The starting design is a nanobody that sets all three CDR loops against helices and loops of an archaeal aspartate/glutamate/uridylate kinase domain-containing protein.

Target: MKVIKIGGSLIDRAEEILKILKNEKVLIIPGGGVFADAVRDVYKNYNVGEREAHFMAIMAMNIFGIYLEGKGEISAREEPEGELPAILLPYRFIKDRDELPPTWDVTGDSITCYIGAELNAEEIILLKSVDGVFGDGGLINNIAASDLEITEQSVVDSFLPEVINKYKIRCRILNGREMKDLNYIFKGDKGTCINPDI

Starting nanobody: EVQLVESGGGLVQPGGSLRLSCTASGMDITYRSIGWYRQAPGNQRELAATISYDGDTKYADSVKGRFTISRDKNTVYLQMNSLKPEDTAVYYCHLLASTPYRRAVDYWGQGTQVTVSS

Every structure and effect on binding here is computed, not measured. Numbering is sequential along each chain, with no antibody scheme.

In CDR1, Y31 rests on target P101 and P102, while R32 forms salt bridges with target E50 and D105. In CDR2, Y53 and D54 both reach target K166. CDR3 stretches from the target helix bearing R40 and K44, past W104, to the loop running from I150 to S158.

Trial 1 changes Y to S at position 53 and Y to H at position 101. Y53 lies against target P101 and F159 and hydrogen bonds to K166; Y101 lies along target R40 and K44, hydrogen bonding to R40 and D41. The pair is predicted to impair binding and is dropped. Serine holds no lasting contact and histidine keeps only K44, so either loss could be responsible.

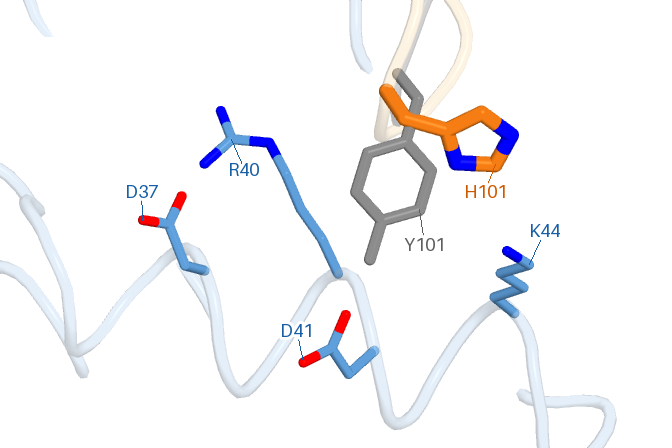
Y to H at position 101 near target R40, D41 and K44, with the old side chain gray, the new one orange and target residues blue. In every panel, a dashed line is a polar contact in that particular model; the text goes by what most predictions agree on, which may be fewer bonds.

Trial 2 tries Y to F at position 31, where the tyrosine covers target P101 and P102. This is predicted to be neutral, and tyrosine stays. Phenylalanine covers the same prolines, suggesting that the hydroxyl adds little.

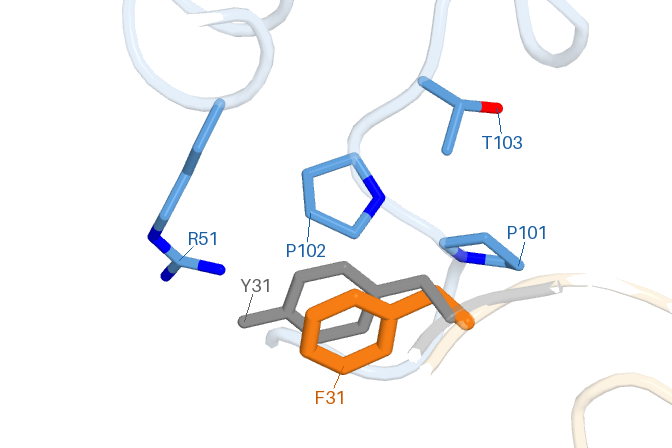
Y to F at position 31, beside target P101, P102 and T103.

Trial 3 makes Y to P at position 53 and Y to L at position 101, replacing the rings that meet target F159 and R40, respectively. The result is expected to be a weaker binder and is set aside. It cannot be placed reliably on the target, so contacts offer no explanation.

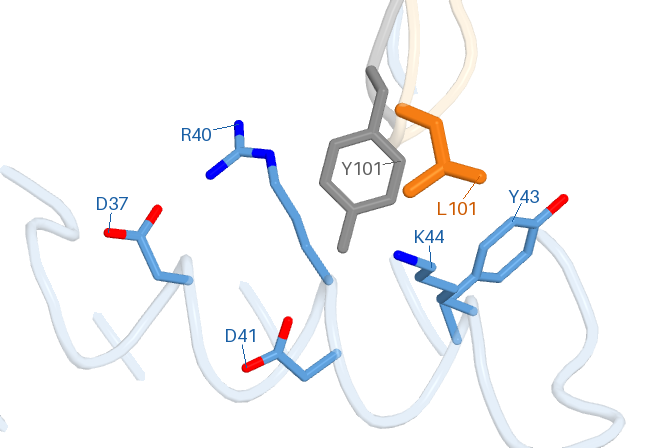
Y to L at position 101, with target R40, D41 and K44.

Trial 4 combines Y to I at position 101, on the target's R40 helix, with A to L at position 104, where alanine touches target I150 and T151. The combination is predicted to be deleterious and is not kept. Isoleucine only grazes target E152, leucine retains just I150, and binder R102 and R103 lose links to target E152 and S154. The disturbance seems to spread along CDR3.

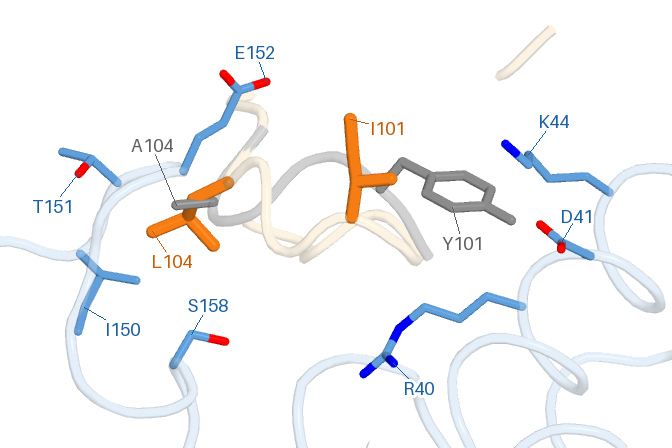
Y to I at position 101 and A to L at position 104, with target R40, K44, I150 and T151.

Trial 5 changes D to F at position 54, whose aspartate forms a salt bridge with target K166. The replacement is predicted to improve binding, and this becomes the best design so far. The ring settles against target F159, E162 and K166, while binder Y31, S33 and Y53 gain contacts with target T103, E162 and E99, respectively. Glutamate and lysine have nonpolar stems, and covering these together with F159 is probably worth more than an exposed ion pair.

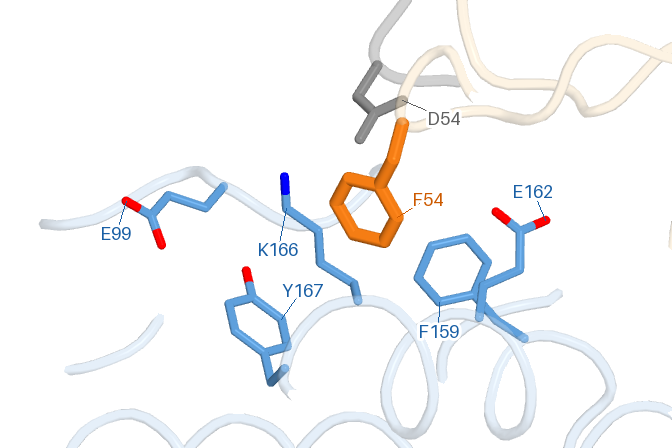
D to F at position 54, among target F159, E162 and K166.

Trial 6 makes Y to N at position 31, P to G at position 100 and R to F at position 102. The tyrosine spans target P101 to T103, the proline sits against target R40, Y43 and W104, and the arginine now just brushes target E152. Together they are predicted to impair binding, and none is retained. Asparagine loses P102, glycine scarcely reaches its neighbors, and phenylalanine finds no stable partner. Lost packing and a more flexible CDR3 are both plausible causes.

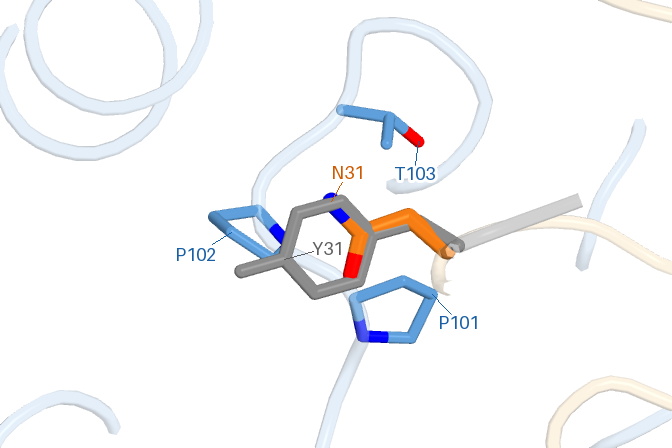
Y to N at position 31, beside target P101, P102 and T103.

Trial 7 introduces Y to R at position 53, Y to G at position 101 and A to S at position 104. The outgoing residues lie, in turn, on target P101 and F159, on R40 and K44, and on I150 and T151. This design is expected to be a much weaker binder and is discarded. No dependable pose emerges, so I can only suspect the cost of altering three packing sites at once.

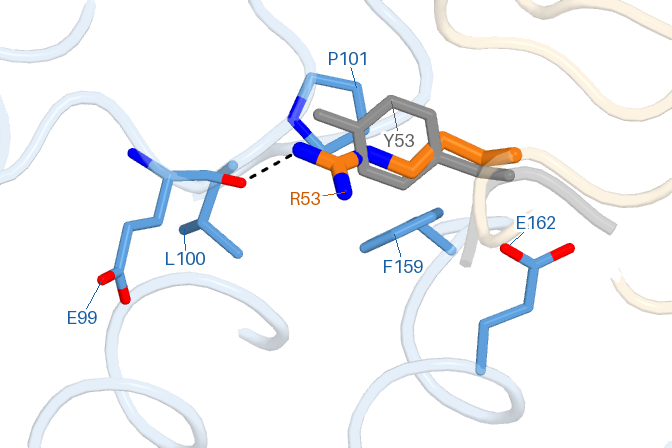
Y to R at position 53, with target E99, P101, F159 and E162.

Trial 8 changes only Y to E at position 101, where the tyrosine engages target R40, D41 and K44. Predicted binding is essentially unchanged, and tyrosine remains. Glutamate forms a salt bridge with K44, and binder R102 gains one with target D37, although binder R103 loses its hydrogen bonds to the target backbone. The ring is apparently dispensable when charge pairing compensates.

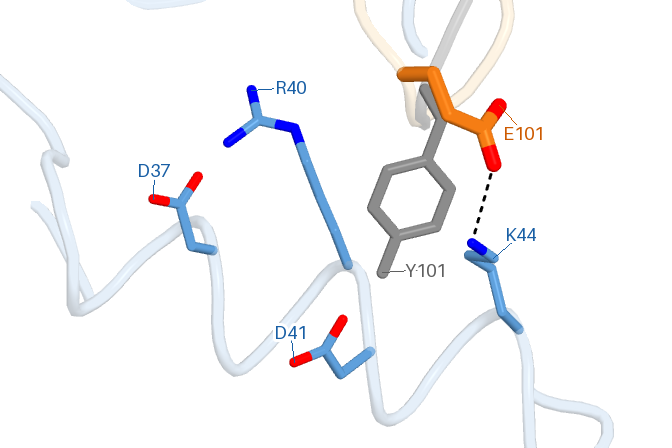
Y to E at position 101, near target D37, R40, D41 and K44.

Trial 9 pairs P to L at position 100, against target R40, Y43 and W104, with A to V at position 104, against target I150 and T151. These replacements are predicted to be deleterious and are left behind. Both keep their packing partners, and leucine adds target K44, but its backbone no longer bonds to R40. Binder Y101 and R103 also lose hydrogen bonds, perhaps because the added bulk displaces the loop.

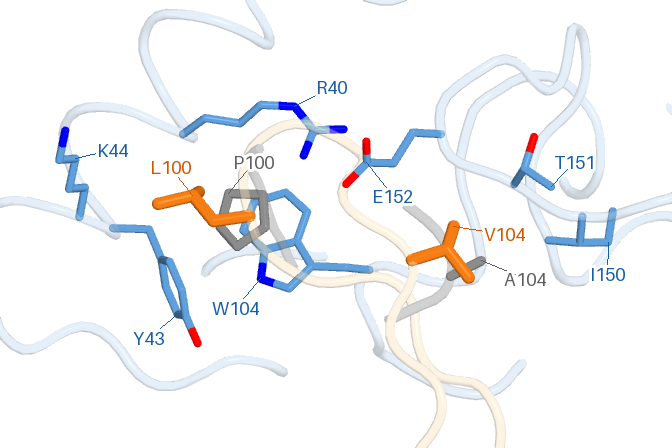
P to L at position 100 and A to V at position 104, with target R40, Y43, W104, I150 and T151.

Trial 10 makes S to G at position 52, P to V at position 100 and D to S at position 106. The serine skims target E162, the proline contacts target R40, Y43 and W104, and the aspartate has no consistent partner. The set is predicted to be beneficial, and all three are carried forward. Valine preserves the packing and the backbone bond to R40, positions 52 and 106 remain peripheral, and binder Y53 and R103 add packing against target L100 and V156. The loops may seat better, but no single replacement can take the credit.

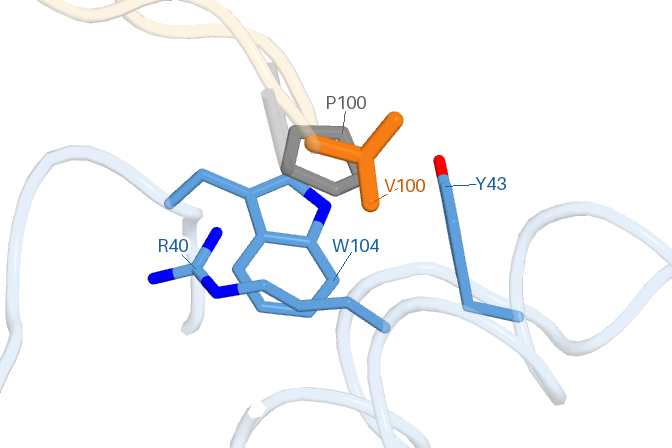
P to V at position 100, among target R40, Y43 and W104.

Trial 11 changes F to D at position 54 and R to L at position 103. The phenylalanine covers target F159, E162 and K166; the arginine follows the target's E152 to D157 stretch, bonding to the backbone of S154 and V156. The variant is expected to be a weaker binder than the best design so far, which stands. Aspartate fails to recover its earlier salt bridge, and leucine fits along the loop without those hydrogen bonds. Trial 5 suggests that losing the ring accounts for at least part of this.

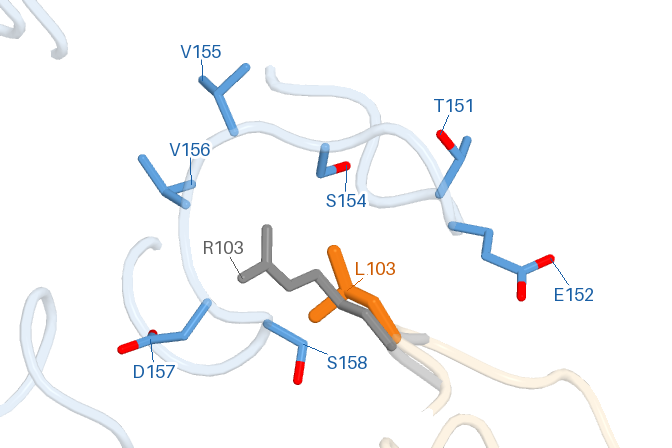
R to L at position 103, alongside target E152, S154, V156 and D157.

Trial 12 brings Y to L at position 31, over target P101 to T103, and S to R at position 33, where serine hardly reaches target E162. The pair is predicted to improve binding, and both are adopted. Leucine keeps the tyrosine's partners, while arginine forms a salt bridge with E162, though binder D56 now lies near that same negative charge. The bridge is an appealing explanation, but neither replacement is tested alone.

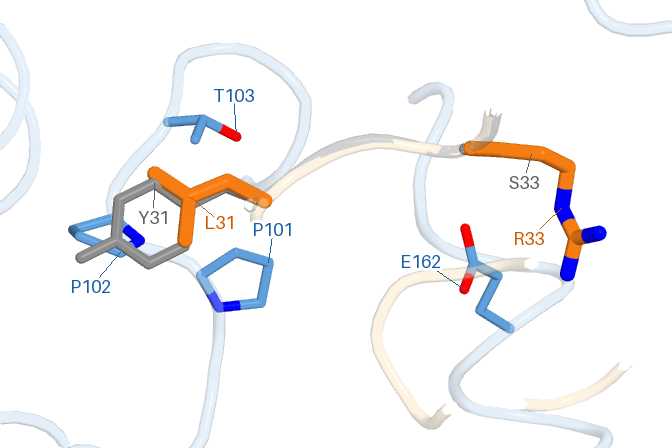
Y to L at position 31 and S to R at position 33, with target P101, P102, T103 and E162.

Trial 13 makes D to E at position 56, V to F at position 100 and Y to W at position 101. The aspartate neighbors target E162, the valine meets target R40, Y43 and W104, and the tyrosine holds target R40, D41 and K44. This is predicted to be deleterious and goes no further. Glutamate leaves the like charges close, phenylalanine trades packing against R40 for K44, and tryptophan makes no persistent contact. Two adjacent, enlarged side chains may be more than this helix accommodates.

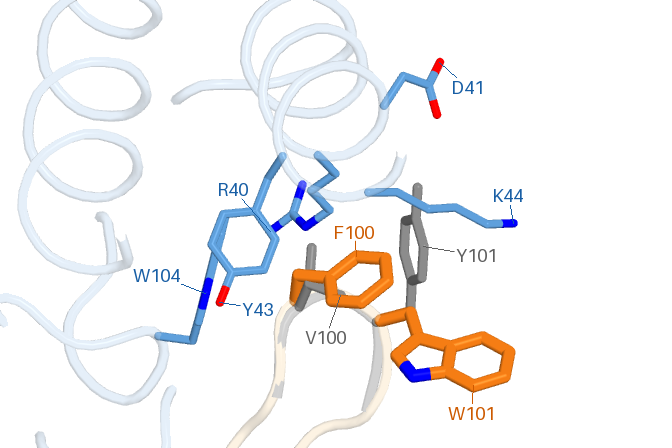
V to F at position 100 and Y to W at position 101, with target R40, Y43, K44 and W104.

Trial 14 tries L to P at position 31, where leucine lies across target P101, P102 and T103. Proline is predicted to impair binding, so leucine stays. Contact with P102 disappears, probably because proline has less reach or constrains the CDR1 backbone.

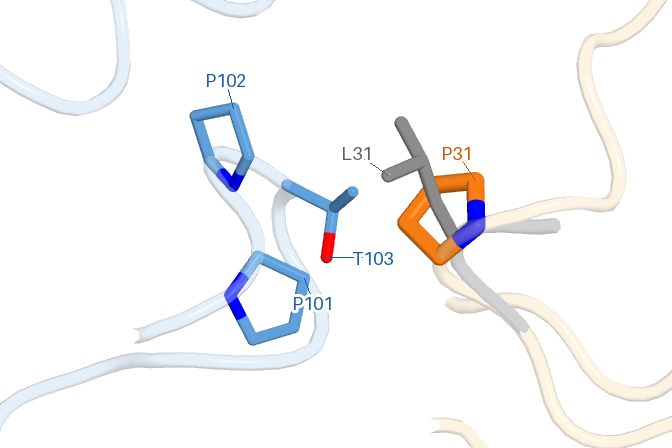
L to P at position 31, beside target P101, P102 and T103.

Trial 15 combines L to F at position 31, on that same patch, with Y to R at position 53, whose ring contacts target L100, P101 and F159. The pair is predicted to impair binding severely and is rejected. Phenylalanine misses target P102, arginine loses L100 and its backbone bond to target E162, and binder S98 and Y101 shed hydrogen bonds. Since phenylalanine was tolerated in trial 2, albeit in another background, a charge on the nonpolar surface facing position 53 is the likelier culprit.

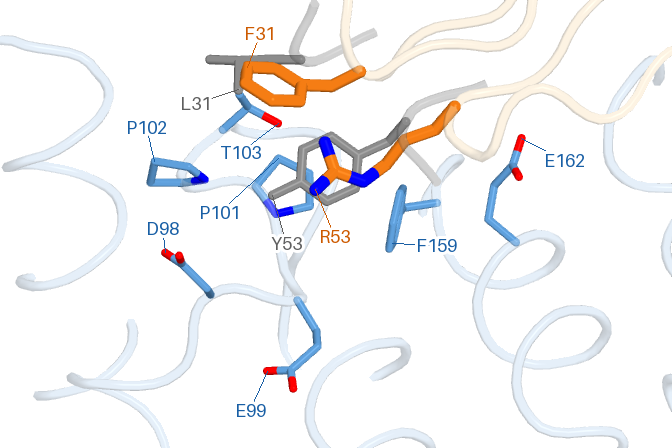
Y to R at position 53 and L to F at position 31, with target P101, T103, F159 and E162.

The best design overall comes from trial 12 and carries L31, R33, G52, F54, V100 and S106. Its interface is confidently modelled, and it is expected to be a much stronger binder than the start.

Final nanobody: EVQLVESGGGLVQPGGSLRLSCTASGMDITLRRIGWYRQAPGNQRELAATIGYFGDTKYADSVKGRFTISRDKNTVYLQMNSLKPEDTAVYYCHLLASTVYRRAVSYWGQGTQVTVSS

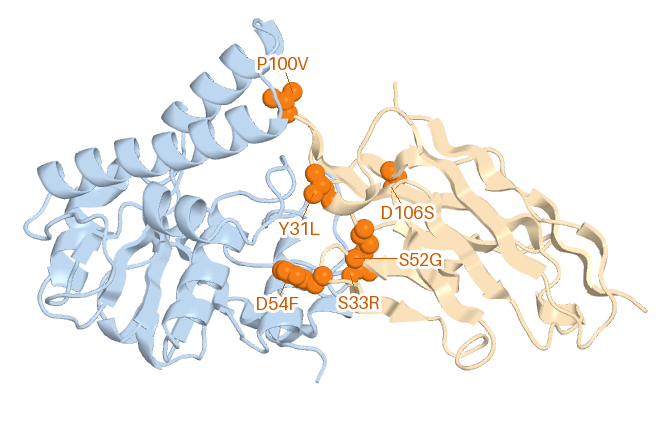
The final complex, with the target pale blue, the binder pale orange and side chains that differ from the start as orange spheres.

The predictions favor nonpolar cover for the target's proline pair and F159: leucine or an aromatic at binder position 31, tyrosine at 53 and phenylalanine at 54, the only replacement that helps when tested alone. Around these, they favor arginines at 32, 33 and 102 facing target acids E50, D105, E162 and E152.

In CDR3, the favored design keeps S98 bonded to target D105 and S158, a compact valine at 100, arginine at 103 to bond with the target backbone, and alanine at 104. Position 101 takes tyrosine, or glutamate paired with target K44. The predictions argue against proline at 31 and aspartate at 54. Less certainly, because these replacements come in groups, they also discourage removing Y53, enlarging 104, or putting glycine or bulky residues at 100.